Side-chain swaps in a minibinder against an ASCH domain protein

The target is an ASCH domain-containing protein from Thermoplasmata, or possibly one domain of it: MRERSVPVNFTVESLEKPLGERRVKATIRSRGYIRKHGLKPGEKIEVKYRRKRVGFAVIIKVRRMSYDDLYNPEVFQKAGFTSADELIKVVKGFFSWQWRRIKAGKQKMYFIEFRWI

The starting design was a 67-residue minibinder: DEEEDEIEEIIEYMKDDLEAFMEELQQRINELSENEDEESKKIVGYIKALLQFFEKIYDELEEMLPN

Here is the predicted structure of the unmutated complex.
Amino acid sequence: MRERSVPVNFTVESLEKPLGERRVKATIRSRGYIRKHGLKPGEKIEVKYRRKRVGFAVIIKVRRMSYDDLYNPEVFQKAGFTSADELIKVVKGFFSWQWRRIKAGKQKMYFIEFRWI
Amino acid sequence: DEEEDEIEEIIEYMKDDLEAFMEELQQRINELSENEDEESKKIVGYIKALLQFFEKIYDELEEMLPN
């Protein structure tokens, strides 16, 4: 029986270098994404940049987060950014169709922390 | 009521599935948007049209849920 890690793909160009340097320690995804892919603490993930393998990690925490959490330094730094403005620009582009609901507090995002293996 | 809870749960699952699919479509847009060739631009336009359609479906599912 072959063990498989869940692929988690990053596409944002500004994250290529932080990913390669193992400075990215978290990603922000929707509830639907988490449910479909079974992302939970203890799961092994294959971290990819634009479908190319960067390495492997283990999920250590999954928590619900709000728009205001994007300003938390722990959040944007673990996600691989140097400021809230940087993270917000990326998250707005990534969640463009639900962004209004997220800002209004009517839809939540999920903060997935992981550690590199 | 138990039947109401079951319907609400089904709607939430449908919303989650749709959300996951739309998230993958957005990732495709992000990957393709850096390409300048006409084929990539055409595909991005098609995916954006699909996202608009699915967003409407998502909104309808939201409206079916109790306040």

The target site combined basic residues (Arg31, Arg35, Lys36, Arg50, Arg51, Arg101), aromatic ones (Tyr33, Phe94, Trp97) and polar ones (Asn9, Thr11, Ser30). The binder met it mainly with its first helix, while its second helix reached target Trp97 and Arg101. All structures and binding changes here were computed from predicted interfaces, not measured. Each trial was built on, and compared with, the best design so far, called the reference.

1. With D17V, E19D, E23F and Q26L together, predicted binding was weaker. In the reference, binder Glu19 and Glu23 hydrogen-bonded around target Ser30 and Gly32, binder Gln26 touched target Phe94, and binder Asp17 had no steady partner. The variant could not be placed reliably, leaving the responsible swap unknown.

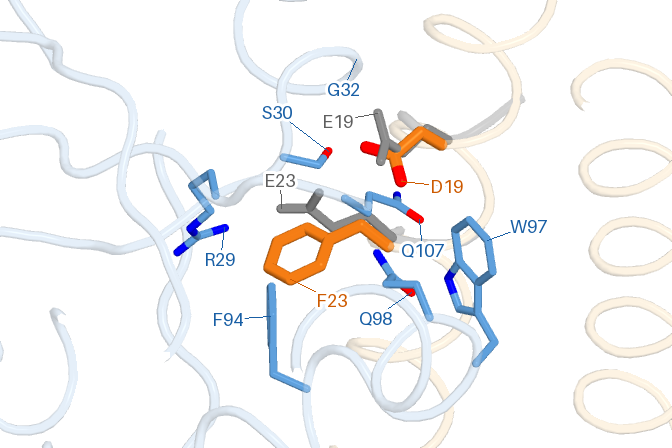
E19D and E23F overlaid on the reference pose near target Ser30, Phe94 and Trp97, with old side chains gray, new ones orange and target residues blue. Here and below, any dashes link polar atoms that lie close in one sampled model; some don't hold up in repeat predictions, and the text doesn't count them.

2. E19D alone strengthened predicted binding and became the reference. Binder Glu19 had hydrogen-bonded to target Gln107 and the Gly32 backbone; Asp19 bonded to target Trp97 and Gln98 instead, still touching Ser30. Binder Glu23 also gained packing against target Phe95 and Trp97. The shorter acid may have let this stretch of helix sit more snugly.

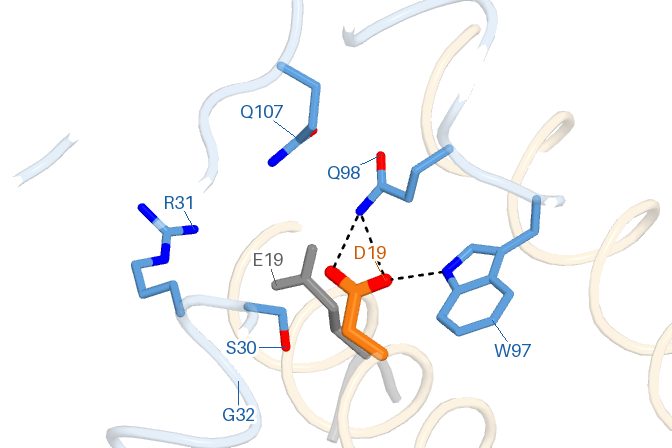
E19D with target Ser30, Gly32, Trp97, Gln98 and Gln107.

3. Combining D19A, A20G, N30Q and D59S made the modelled interface deteriorate sharply, and no dependable pose emerged. The swaps put at risk binder Asp19's hydrogen bonds, along with Ala20's contact with target Lys36, Asn30's with target Thr11 and Asp59's with target Arg101. Glycine also tends to destabilize helices, but no single cause was isolated.

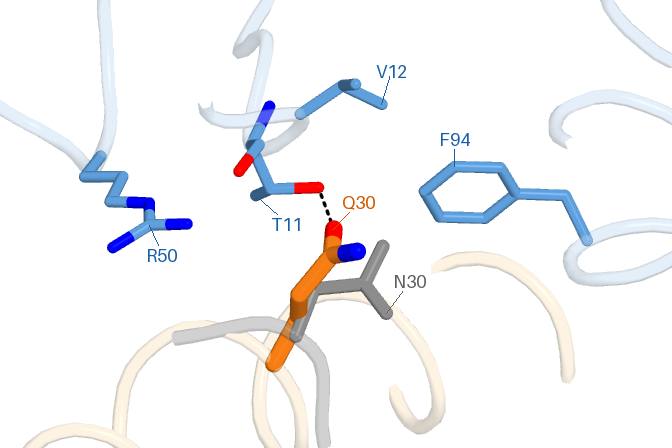
N30Q with target Thr11, Val12, Arg50 and Phe94.

4. Q27N weakened predicted binding. Binder Gln27 had hydrogen-bonded to target Asn9, whereas Asn27 bonded to target Thr11, retaining the packing against Thr11 and Phe94. The same amide on a side chain one carbon shorter apparently could not reach Asn9.

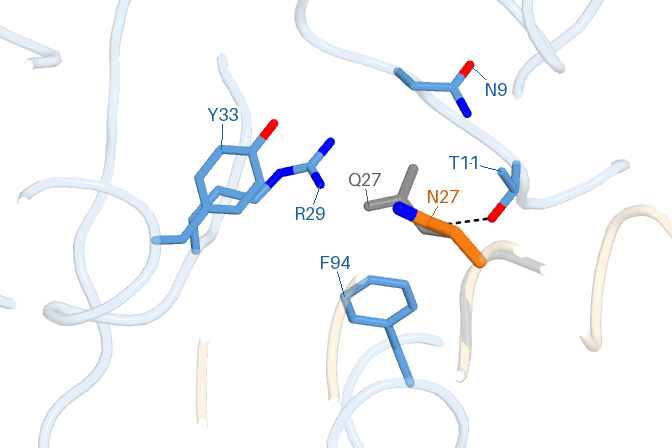
Q27N with target Asn9, Thr11 and Phe94.

5. After E23Q, predicted binding was much weaker. Binder Glu23 had hydrogen-bonded to the side chain and backbone of target Ser30 while lying against Tyr33, Phe94, Phe95 and Trp97. Gln23 kept only the Trp97 contact. Although similar in size, the amide seemingly lost the acid's anchorage without offering anything in exchange.

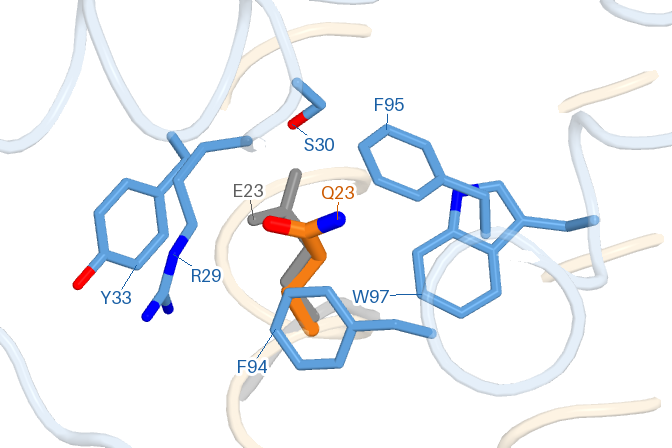
E23Q with target Ser30, Tyr33, Phe94, Phe95 and Trp97.

6. The modelled interface deteriorated greatly under Q27R, R28Q, E31K and D59M, with no trustworthy pose. Binder Gln27 and Glu31 had bonded to target Asn9, and binder Glu31 and Asp59 had formed salt bridges with target Arg51 and Arg101, respectively. Adding positive charge near target arginines plausibly outweighed any relief from removing binder Arg28, itself close to target Arg51.

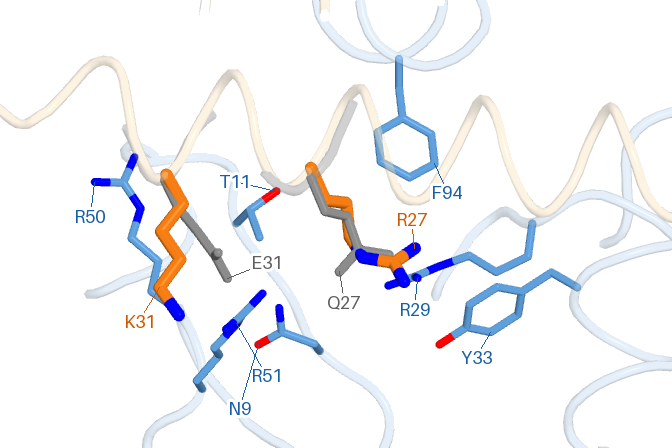
E31K and Q27R overlaid on the reference pose near target Asn9, Thr11, Arg50 and Arg51.

7. Y13N, E23Q and E34A together gave weaker predicted binding. Binder Asn13 hydrogen-bonded to target Arg35, which Tyr13 had only grazed, but binder Ala34 gave up the salt bridge to target Arg50. Binder Gln23 again lost Ser30 and most aromatic contacts on the target, though it found the Phe94 backbone. The drop was smaller than with E23Q alone, so the other swaps may have partly compensated.

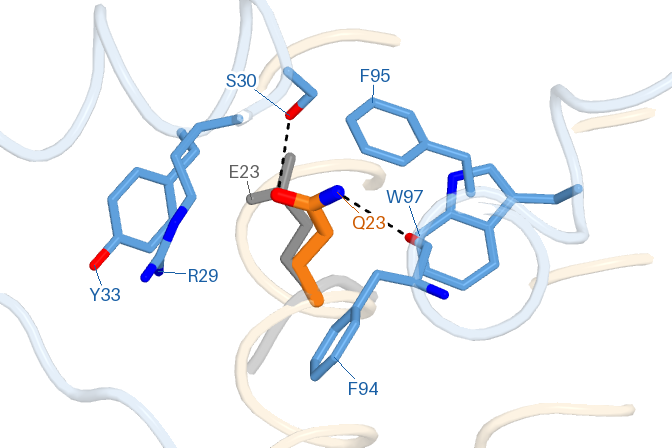
E23Q with target Ser30, Phe94 and Trp97.

8. E23Y left predicted binding about the same and was not adopted. Binder Tyr23 traded the acid's bonds to target Ser30 for a hydrogen bond and packing with target Arg29, and it still lay against Tyr33, Phe94 and Phe95. Negative charge was therefore dispensable here, perhaps because a ring with a hydroxyl supplied both packing and a polar anchor.

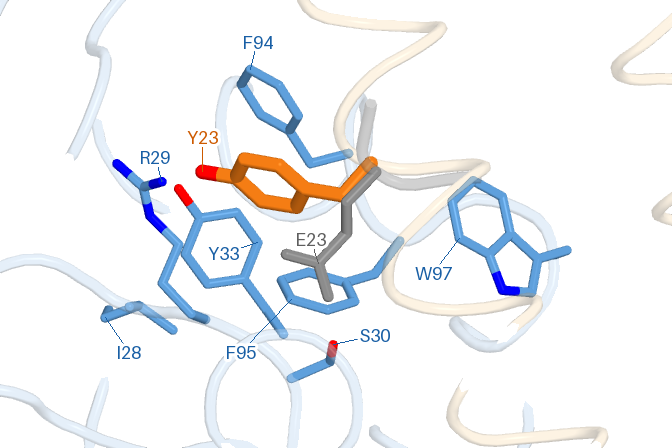
E23Y with target Arg29, Ser30, Tyr33, Phe94 and Phe95.

9. Q26L by itself made predicted binding far weaker, and the complex could not be modelled with confidence. Binder Gln26 had rested on target Phe94, a seemingly suitable neighbor for leucine, so the contacts did not explain the result.

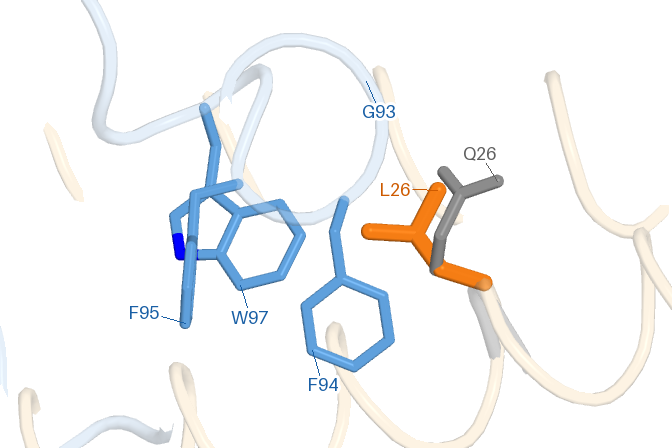
Q26L overlaid on the reference pose near target Gly93, Phe94 and Trp97.

10. With E12S, F21D and E23Y, the modelled interface improved, and all three were carried forward. Binder Ser12 replaced a salt bridge to target Arg31 with a hydrogen bond. Binder Asp21 formed a salt bridge with target Lys36, where Phe21 had lacked a steady partner, and binder Tyr23 again engaged target Arg29. Binder Glu24 gained contacts with target Tyr33 and His37, while binder Asp19 lost Ser30 and Trp97 but kept Gln98. The Lys36 pairing was a plausible contributor, though never tested alone.

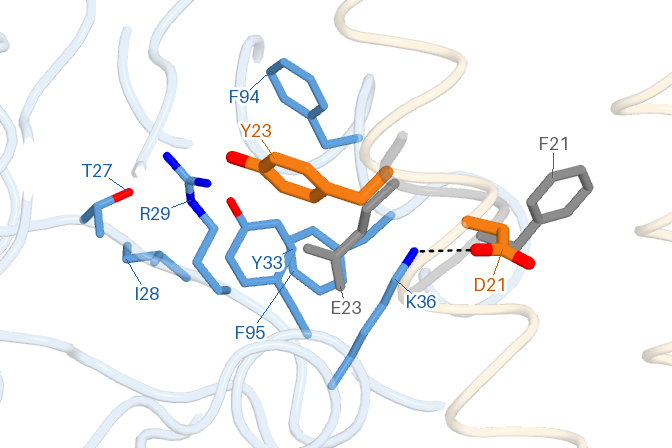
E23Y and F21D with target Arg29, Tyr33, Lys36, Phe94 and Phe95.

11. Q26L, D59Q, E63A and N67Q together strengthened predicted binding, giving a new reference. Binder Leu26 touched target Phe94, as Gln26 had. Binder Asp59 had by now lost its steady contact and Gln59 merely brushed target Trp97, while positions 63 and 67 had no lasting partners. Binder Gln27 regained a hydrogen bond to target Asn9, and binder Phe54 reached target Trp97. Given trial 9, leucine's effect appeared to depend on the surrounding sequence.

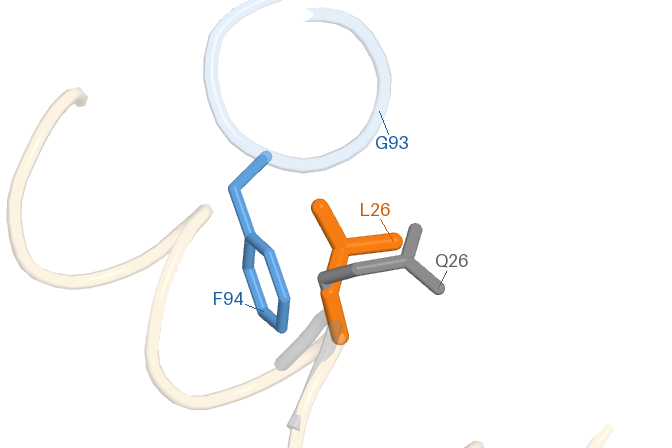
Q26L with target Gly93 and Phe94.

12. Repeating Q27N on this reference left predicted binding much weaker, with no reliable placement. Binder Gln27 had held both the backbone and side chain of target Asn9 and touched Thr11 and Phe94. As in trial 4, insufficient reach was the likely explanation.

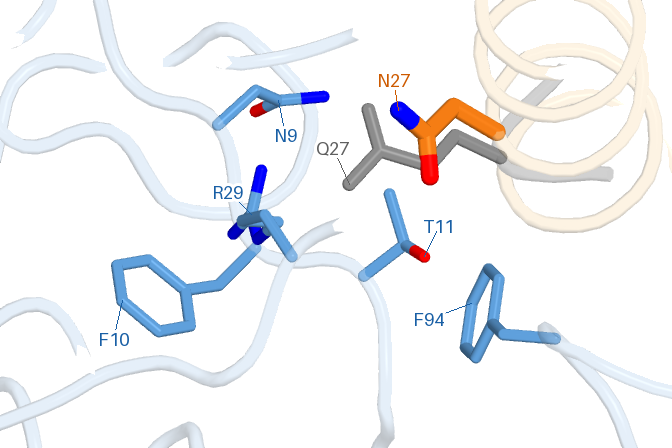
Q27N overlaid on the reference pose near target Asn9, Thr11 and Phe94.

13. D19S, Y23H, E55N and E62Q caused the modelled interface to deteriorate severely. The original binder residues had engaged target Gln98, the patch around Arg29, Trp97 and Arg101, respectively. Three acids and a large ring were replaced at once, and without a credible pose their effects could not be separated.

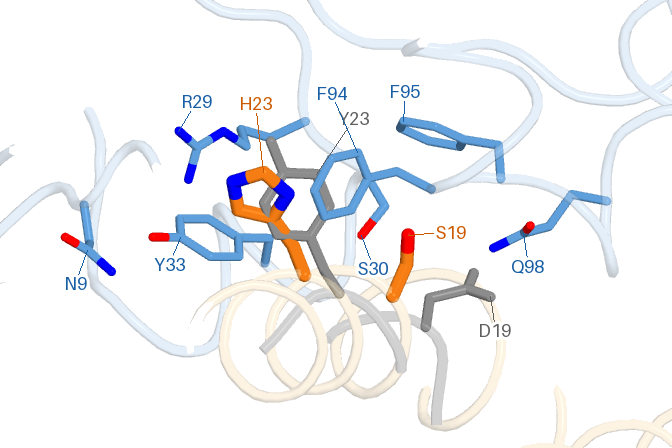
Y23H and D19S overlaid on the reference pose near target Arg29, Tyr33, Phe94 and Gln98.

14. E62Q alone was enough to weaken predicted binding greatly and leave the pose uncertain. Binder Glu62 had packed against target Arg101 and formed a salt bridge with it. Glutamine preserves the shape but not the charge, suggesting that the charge mattered.

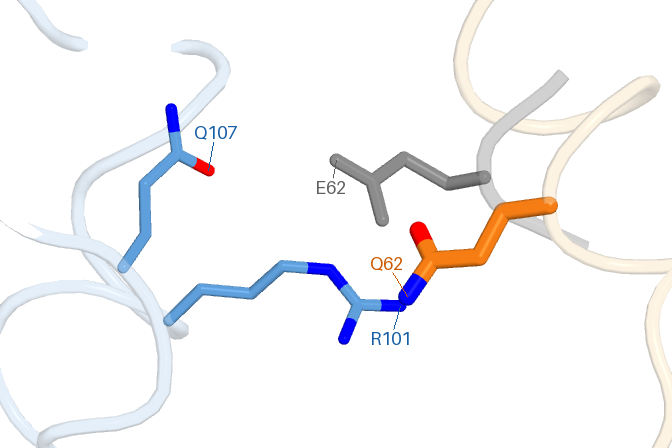
E62Q overlaid on the reference pose near target Arg101 and Gln107.

15. For E39K, predicted binding fell steeply and no convincing pose was found. Binder Glu39, in the second helix, had no steady target contact, so direct contacts offered no explanation. The charge reversal may have reduced long-range attraction to the basic site or disturbed the binder's own fold.

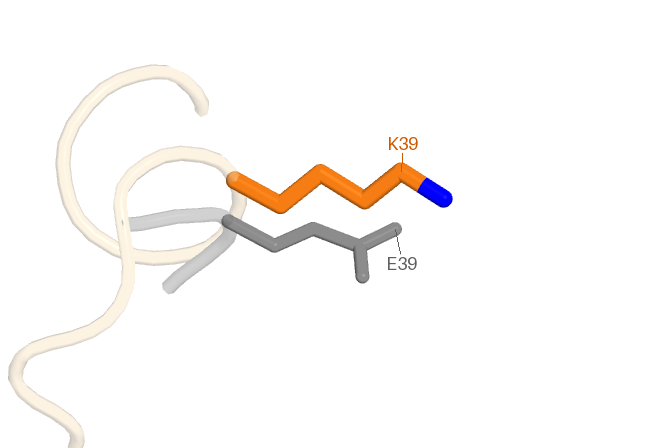
E39K overlaid on the reference pose, with no target residue close enough to be drawn.

16. The set D19A, Y23F, E55Q and Q59N yielded far weaker predicted binding and an unreliable pose. Binder Ala19 lacked the acid that had bonded to target Gln98, and Phe23 lacked the hydroxyl available to target Arg29. Binder positions 55 and 59 had bordered target Trp97. Lost hydrogen bonds were a reasonable but unproven cause.

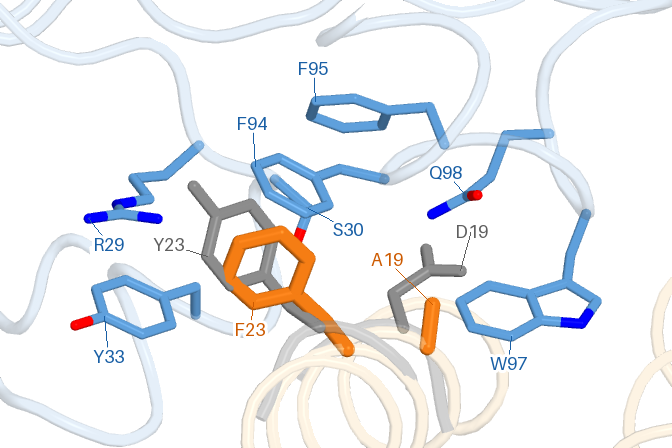
Y23F and D19A with target Arg29, Tyr33, Phe94, Trp97 and Gln98.

17. With Q27N, E34A and L65I, the modelled interface deteriorated. Binder Asn27 contacted only target Thr11, giving up Asn9 and Phe94. Binder Ala34 lost the salt bridge to target Arg50, binder Glu24 lost its bridge to target Lys36, and position 65 still had no steady partner. The contacts did not explain why the decline was milder than with Q27N alone in trial 12.

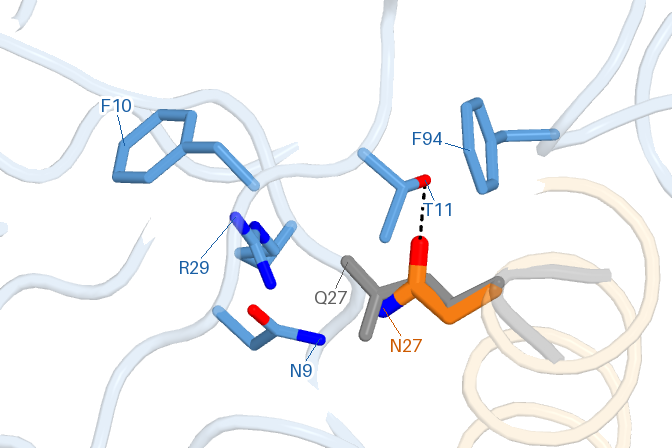
Q27N with target Asn9, Thr11 and Phe94.

18. Predicted binding became much weaker with D19Y, Y23E, R28H and N30M, and the binder's placement was doubtful. The replaced binder residues at 19, 23 and 30 had hydrogen-bonded to target Gln98, Arg29 and Thr11, while binder Arg28 had sat near target Arg51. Glu23 had served in earlier references, so the bulky Tyr19 or nonpolar Met30 seemed likelier causes, though neither was isolated.

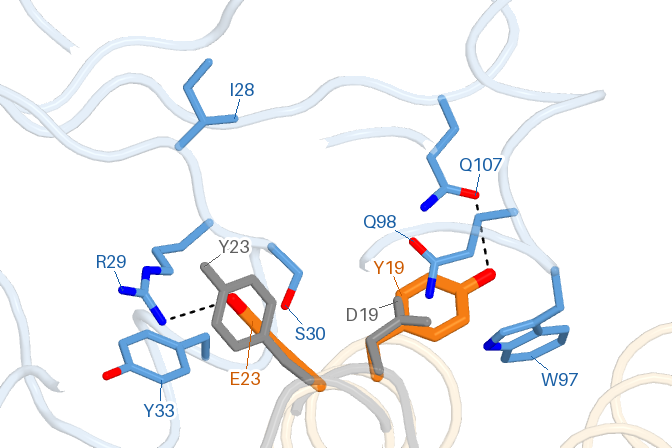
Y23E and D19Y with target Arg29, Ser30, Tyr33, Trp97 and Gln98.

19. D16Y, D17E, E24S and L51W made the modelled interface deteriorate heavily, leaving no secure pose. Binder Asp16 had paired with target Arg31 and Arg35, Asp17 with target Arg35, and Glu24 with target Lys36; binder Leu51 had touched target Trp97. Removing two of these acids or crowding Trp97 could each have contributed.

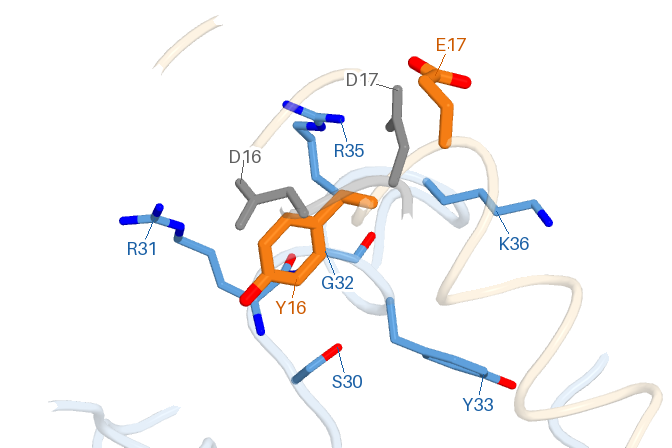
D16Y and D17E overlaid on the reference pose near target Arg31, Gly32, Arg35 and Lys36.

The best design overall came from trial 11 and carried E12S, E19D, F21D, E23Y, Q26L, D59Q, E63A and N67Q. It had a confidently modelled interface and far stronger predicted binding than the start: DEEEDEIEEIISYMKDDLDADMYELLQRINELSENEDEESKKIVGYIKALLQFFEKIYQELEAMLPQ

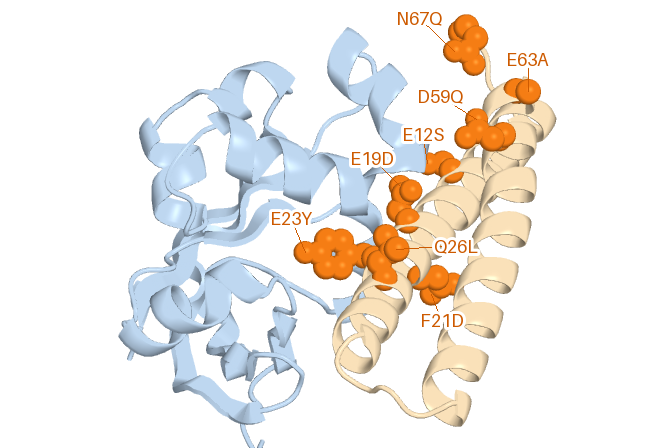
The whole final complex, with the target pale blue, the binder pale orange and side chains that differ from the start as orange spheres.

The predictions favored an acidic binder facing this target's basic residues. Binder Asp16 and Asp17 met target Arg35, with Asp16 also reaching Arg31; Asp21 and Glu24 met target Lys36; Glu31 met target Arg51; Glu34 met target Arg50; and Glu62 met target Arg101. Of these acids, only Glu62 was replaced on its own.

Between those charges, the predictions favored a short acid at binder position 19, near target Gln98, and glutamine at 27, long enough to reach target Asn9. Position 23 suited glutamate or tyrosine, each combining a hydrogen bond with packing against target Tyr33, Phe94 and Phe95. Binder Met22, Leu51, Phe54 and Tyr58 supplied hydrophobic surface around target Trp97, while leucine at 26, beside target Phe94, was acceptable only in the later sequence context.

The changes to avoid, according to the predictions, were glutamine at binder position 23 or 62, asparagine at 27, and lysine at 39, even though that position had no steady contact with the target.